# Tuning a nanobody against a YlxR domain-containing protein

The target was a YlxR domain-containing protein from the Terrabacteria group.

Target sequence: MARKKKIPVRTCLGCQEKQSKRELVRIVRTPESEIKLDPTGKANGRGTYVCPSEDCLEKALKKDKLKKALNTGVSEEEKEKIRTEWDQFQK

Starting nanobody, numbered sequentially along the chain: QLQLVESGGGLVQAGGSLRLSCTASGSASRMGWFRQGPGKEREFVAVIRVDDGSTYYVDSVKGRFTISRDNAKNTLYLQMNSLKSEDTAVYYCAAITTPRGLLFDYWGKGTRVTVSS

A model of the two together, with the target as the first chain:
């Protein structure tokens, strides 16, 4: 059957621009407190969205942006894990 | 509207091999495989970028599974070698149709793979 008429819009954590959700990358904190990319868009947990660009990723990783968006502390090691996953999916 | 149809699933003994296929009715920027084991959430297995053929695998299948694509047939493959019982799952073909997005927005119905000991 046909898809829904309109895709939800989300704000990029990096650049603050609004985009269709399908144009964005979701970063999720799972109930087990793992922070990772979510390519399904449906993983359980609190999520935030970032444009698929290196500039927006780096902006999203600055300061406490992820901490505020995911309501959890985010270590530098966790940020580096996100960068690695990002590079692997983008390659 | 992209349609994805998987085939090639079945029963196989541990240590064996199986090749899954997925025919696509249109264009995608990335195509991949996910799987859902009994009582588990659907998990990422492998992805291939259509424009340059680069690939990425979940660690648990690295070295055992190979994702590939036949451009002329518009068909995605997953070659699964050295199969283990934990590979038992329904395997789904999936696609990303946005140029730079990482959200898989089209999905097949799945094909079942059972690995017996």
């Amino acid at each position: 059957m046909a898809r829904k008429k309109k895709i939800p819009v989300r704000t990029c954590l990096g650049c603050q621009e609004k985009q269709s959700k399908r144009e964005l990358v979701r970063i999720v904190r799972t109930p087990e407190s793992e922070i990772k990319l979510d390519p399904t868009g449906k993983a359980n947990g609190r999520g935030t969205y970032v444009c698929p660009s290196e500039d927006c990723l780096e902006k999203a990783l600055k300061k406490d942006k992820l901490k505020k968006a995911l309501n959890t502390g985010v270590s530098e090691e966790e940020k580096e894990k996100i960068r690695t996953e990002w590079d692997q999916f983008q390659k | 509207q992209l349609q994805l149809v998987e085939s090639g699933g079945g029963l196989v003994q541990a240590g064996g091999s199986l090749r899954l296929s997925c025919t696509a009715s249109g264009s995608a920027s990335r195509m991949g495989w996910f799987r859902q084991g009994p009582g588990k959430e659907r998990e990422f297995v492998a992805v291939i970028r259509v424009d340059d053929g680069s690939t990425y695998y979940v660690d648990s299948v690295k070295g055992r599974f190979t994702i590939s694509r036949d451009n002329a047939k518009n068909t995605l493959y997953l070659q699964m070698n050295s199969l283990k019982s934990e590979d038992t799952a329904v395997y789904y073909c999936a696609a990303i149709t946005t140029p730079r997005g990482l959200l898989f927005d089209y999905w097949g119905k799945g094909t079942r793979v059972t690995v017996s000991s």

Every structure and outcome described here came from computational prediction of the binding interface, and none was measured.

## CDR3 and the target's R22

The first round made the swap Y106→F at the end of CDR3, the nanobody's third binding loop, where the tyrosine only grazed the target's R22. The variant ranked about level with the starting design, which remained the parent, the design on which the next swap was made. Phenylalanine grazed R22 too, suggesting that the hydroxyl contributed little.

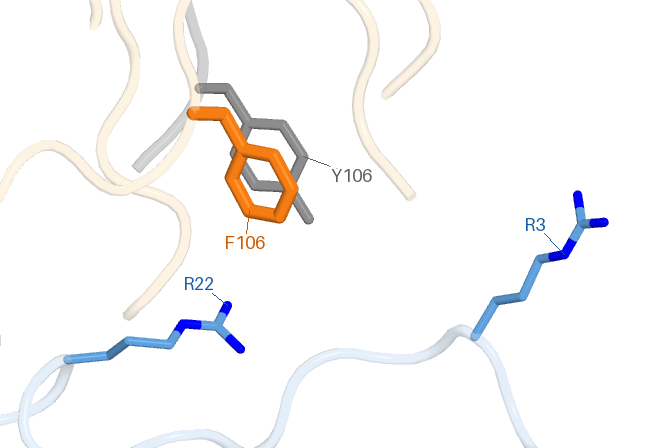
Y106→F near the target's R3 and R22, with the old side chain in gray, the new one in orange and target residues in blue. Here and below, any dashes link polar atoms that lie close in one sampled model; the description keeps to bonds found in a majority of the models.

Round two tried L103→G, removing a CDR3 side chain that rested against the target's R22 and T40. It came out behind in the prediction and was dropped. The nanobody could no longer be placed reliably on the target. Glycine gives up packing surface and loosens the backbone, and either could have mattered.

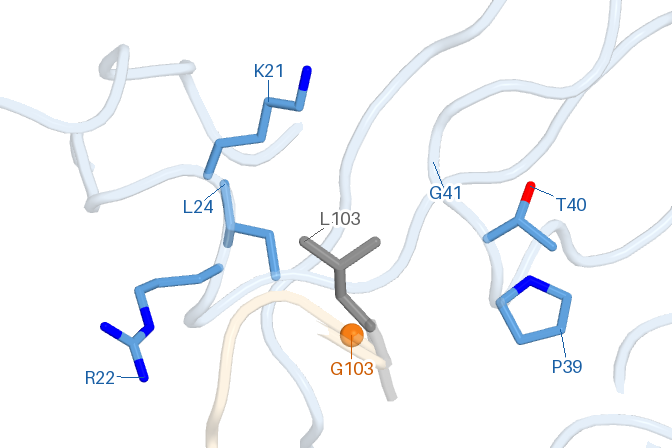
L103→G laid onto the parent's pose, with target residues including R22, P39 and T40.

## CDR1, CDR2 and the target's C-terminus

In CDR1, R30 hydrogen-bonded to the backbone of the target's F89 and Q90, at the end of a helix. Round three's swap, R30→G, was predicted to bind more weakly, so arginine stayed. No dependable binding geometry emerged. Helix ends expose carbonyl oxygens that suit a long, positively charged donor, which may be what glycine lacked.

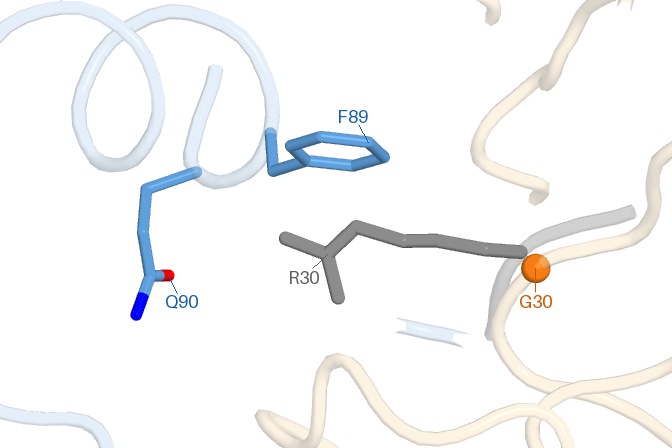
R30→G beside the target's F89 and Q90.

Round four made R49→S in CDR2, where another arginine bonded to the backbone of the target's Q90. The ranking hardly moved, and the parent was kept. Serine made no lasting contact with the target, so this arginine's hydrogen bond appeared dispensable.

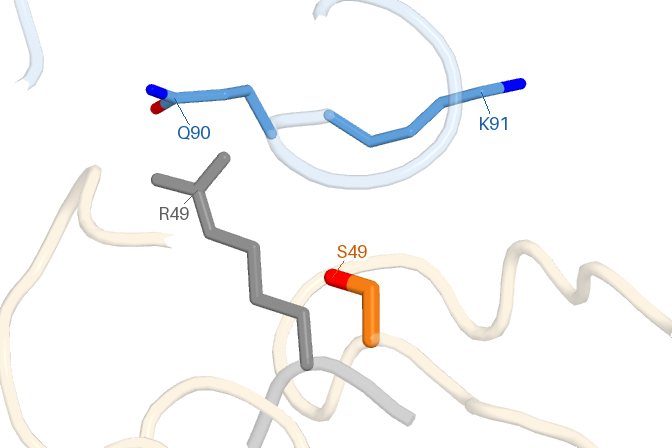
R49→S beside the target's Q90 and K91.

## CDR3 along the target's R22 to V25 stretch

The nanobody's D105 formed a salt bridge with the target's R22, and round five tested D105→W. The variant ranked lower and was set aside. Its placement was too uncertain to read contacts from, but a bulky, neutral ring cannot reproduce a charge pair, which is a plausible reason for the loss.

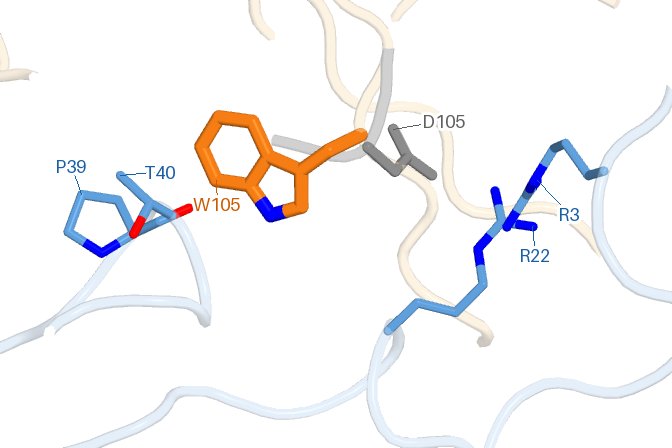
D105→W laid onto the parent's pose, near the target's R3, R22, P39 and T40.

Round six introduced L102→Q in the middle of CDR3, where leucine lay against the target's V25, F89 and Q90. This design was predicted to bind far more tightly and became the parent.

Q102 made a backbone-to-backbone hydrogen bond with the target's R22, nestled against E23, L24, V25 and P52, and hydrogen-bonded to Q90. The nanobody's R100 gained packing and a salt bridge with the target's E23, while its L103 reached the target's P39. Meanwhile, the nanobody's R30, R49 and S54 lost hydrogen bonds to the target's C-terminal backbone. A slender, polar side chain may have let the loop settle more closely along the R22 to V25 stretch, outweighing those losses.

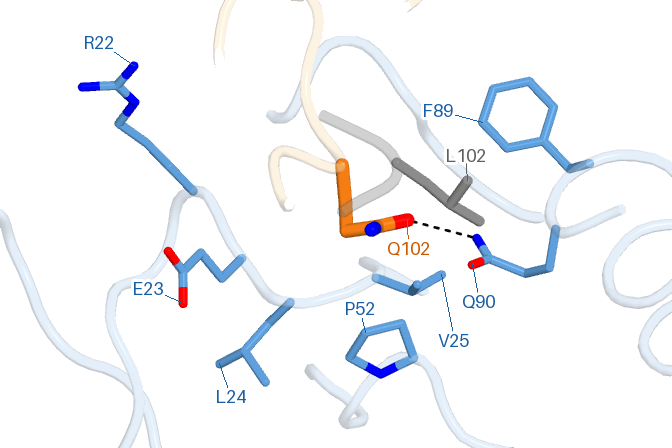
L102→Q among the target's R22, E23, L24, V25, P52, F89 and Q90.

## Around the target's Q88, F89 and Q90

In the new parent, the nanobody's R30 only brushed the target's F89 and Q90. Round seven tried R30→I, which came out far behind in the prediction and was discarded. The complex had no well-defined arrangement. Arginine's faint contacts do not explain so large a drop, though its charge or flexibility may have mattered near the helix end.

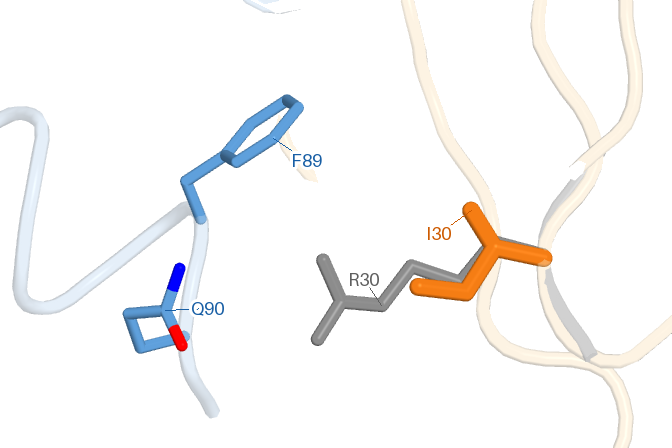
R30→I laid onto the parent's pose, beside the target's F89 and Q90.

Round eight made Y56→S at the edge of CDR2, replacing a ring that leaned on the target's Q88 and F89. The prediction was essentially a tie, and tyrosine stayed. Serine still touched Q88 and hydrogen-bonded to its backbone, while the nanobody's E41 stopped packing against the target's N44. The new bond may have offset the lost packing.

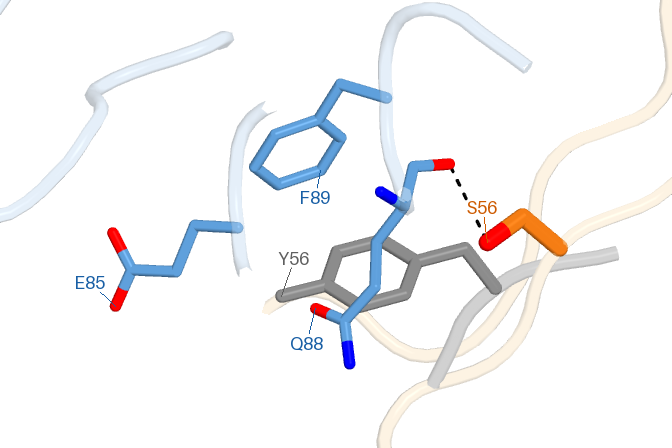
Y56→S near the target's E85, Q88 and F89.

Round nine combined S29→Y and R30→K in CDR1 with G101→L in CDR3. S29 had no regular partner on the target, R30 skimmed its F89 and Q90, and G101 just reached its R22. Together the swaps ranked higher, and all three were carried forward.

K30 hydrogen-bonded to the backbone of the target's F89, L101 packed against the target's R22, and Y29 made no steady contact. Either new interaction could have helped, but no single swap can be given the credit.

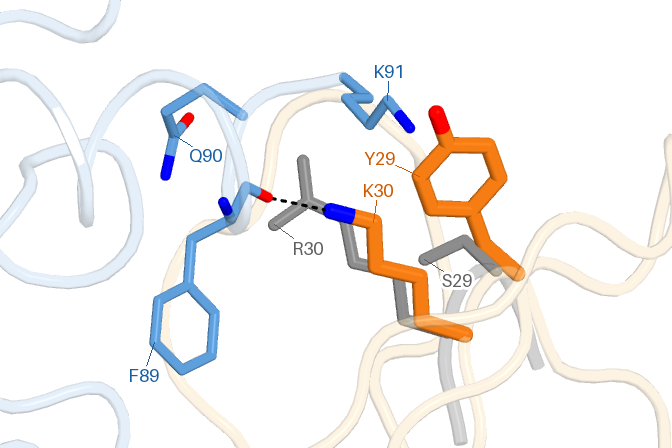
R30→K and S29→Y, with the target's F89, Q90 and K91.

## CDR3 between the target's E23 and P39

Round ten tested R100→Y, at a point when the arginine simply packed against the target's E23. Predicted binding was weaker, so the parent stood. Tyrosine also lay against E23, but the nanobody's E41 and R49 lost hydrogen bonds to the backbone of the target's N44 and K91, respectively. Removing a positive charge beside a glutamate may have hurt, as may those distant changes.

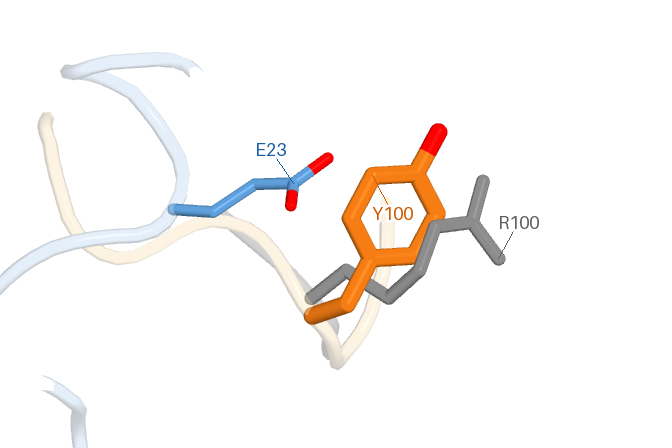
R100→Y beside the target's E23.

Round eleven brought together Y56→A, L103→H and F104→Q. On the target, Y56 had covered Q88 and F89, L103 had touched R22, P39 and G41, and F104 had held P39 through packing and a backbone-to-backbone hydrogen bond. The combination ranked far lower and was not kept. It yielded no trustworthy docking arrangement. Shedding so much hydrophobic surface at once is a likely cause, though the swaps' effects cannot be separated.

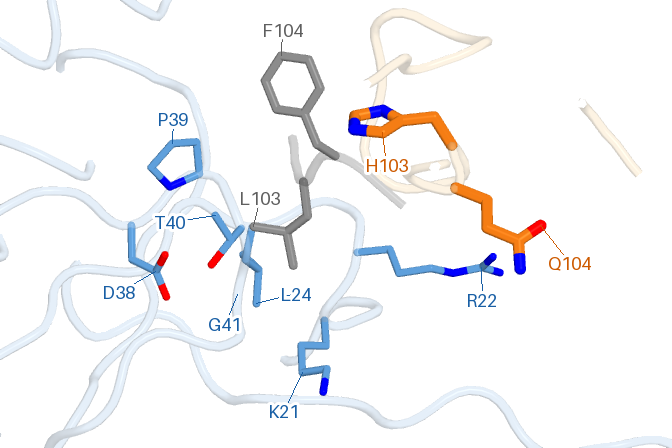
L103→H and F104→Q laid onto the parent's pose, with target residues including R22, P39 and G41.

Round twelve paired two reversions, K30→R and L101→G, with Q102→W. K30 had bonded to the target's F89 backbone, L101 had rested on its R22, and Q102 had engaged its R22 to V25 stretch, P52 and Q90. The prediction put this variant far behind, leaving the parent in place. Where it would sit was unclear. Tryptophan may have been too large for the glutamine's site, but the reversions could also have contributed.

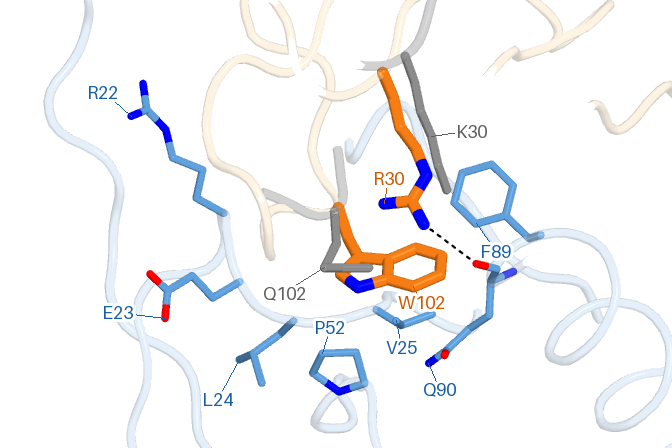
Q102→W and K30→R, with target residues including R22, V25, P52 and F89.

Round thirteen made Q102→F alone, replacing the residue that hydrogen-bonded to the target's R22 and Q90 and packed along E23, L24, V25 and P52. The variant was predicted to bind more weakly, and glutamine was retained.

Phenylalanine still met the target's V25 but otherwise turned to L37, D38, P39 and F89, without the hydrogen bonds. The nanobody's L103 also lost touch with the target's G41. The ring found hydrophobic company, apparently at the price of the loop's backbone pairing with R22.

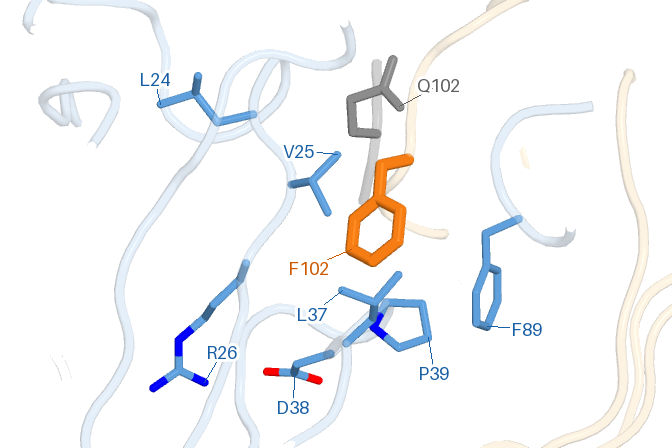
Q102→F among target residues including V25, L37, D38, P39 and F89.

## The flanks of CDR3

Round fourteen tried T97→P early in CDR3. This threonine had hydrogen-bonded to the target's R22 in the starting design, but had no persistent contact in the current parent. The swap came out ahead in the prediction and was adopted.

Proline found no steady partner either, and the nanobody's Q102 lost its hydrogen bond to the target's Q90, so the contacts do not explain the gain. One possibility is that proline's restricted backbone held the loop in a useful shape.

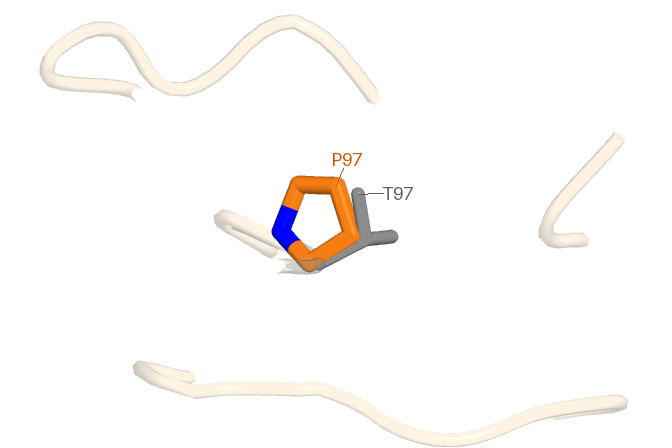
T97→P, with no target residue close enough to be drawn.

On the loop's other flank, F104 lay against the target's P39 and shared a backbone hydrogen bond with it. Round fifteen's F104→W ranked far lower, so phenylalanine stayed.

Tryptophan preserved both interactions, and the nanobody's L103 even gained a backbone hydrogen bond with the target's R22. However, L103 came away from the target's P39, and the nanobody's Y56 from the target's F89. The larger ring may have kept its own contacts while disturbing packing elsewhere.

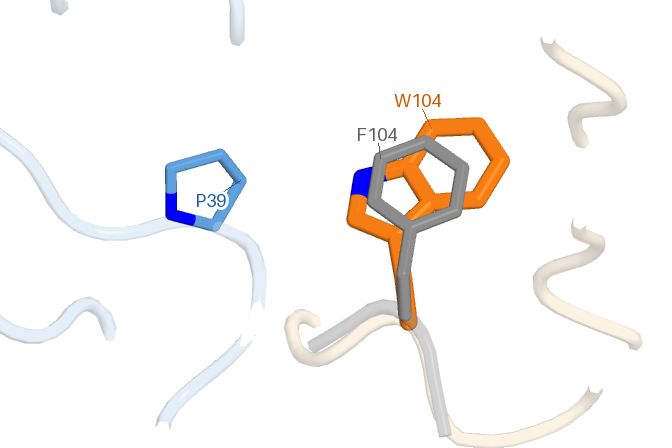
F104→W beside the target's P39.

## CDR1 at the helix end

Round sixteen made K30→F, replacing the lysine that hydrogen-bonded to the backbone of the target's F89. Predicted binding was far weaker, and lysine was kept. As with glycine and isoleucine here, no convincing complex emerged. All three lack a positive charge and a side-chain hydrogen-bond donor, which this helix end seemed to favor.

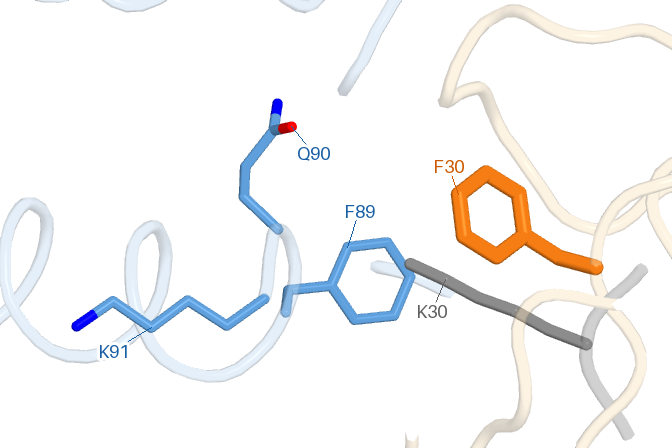
K30→F near the target's F89, Q90 and K91.

## What this target wants from a binder

The best design overall came from round fourteen and carried S29→Y, R30→K, T97→P, G101→L and L102→Q. It ranked far higher than the starting nanobody, and its interface was predicted with moderate confidence.

Final sequence: QLQLVESGGGLVQAGGSLRLSCTASGSAYKMGWFRQGPGKEREFVAVIRVDDGSTYYVDSVKGRFTISRDNAKNTLYLQMNSLKSEDTAVYYCAAIPTPRLQLFDYWGKGTRVTVSS

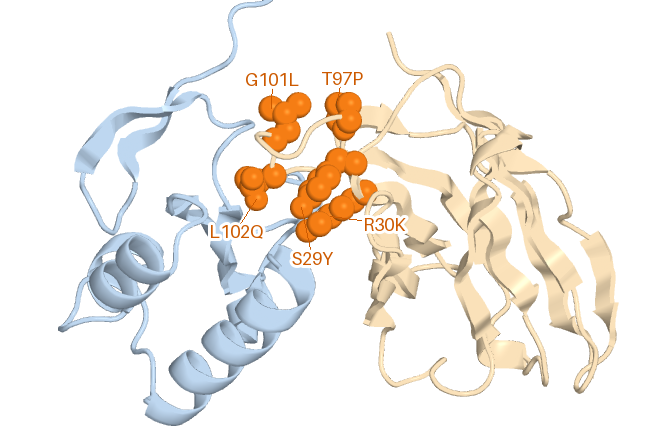
The whole final complex, with the target in pale blue, the nanobody in pale orange and side chains that differ from the start as orange spheres.

The predictions favor a CDR3 that pairs its backbone with the target's R22 and P39, through nanobody positions 102 and 104. Glutamine was the best residue tried at 102, ahead of leucine and phenylalanine, while 104 strongly preferred phenylalanine to tryptophan. Around them, the favored binder has leucine at 103 for packing and complementary charges on either side: R100 for the target's E23 and D105 for its R22. Proline at 97 helped without a steady contact, whereas Y29 and L101 were supported only as part of a group.

At the target's C-terminal helix, the predictions favor a long, positive side chain, lysine or arginine, at nanobody position 30. The nanobody's framework completes the modelled interface, with F34 and W107 at the target's P39 and T40 patch, F44 on its F89 and E41 on its N44, though none of these was varied. Nanobody positions 49, 56 and 106 each tolerated a smaller residue.

The changes to avoid, on these predictions, are glycine or hydrophobic residues at 30, aromatic rings in place of the charges at 100 and 105, glycine at 103, and extra bulk at 102 or 104.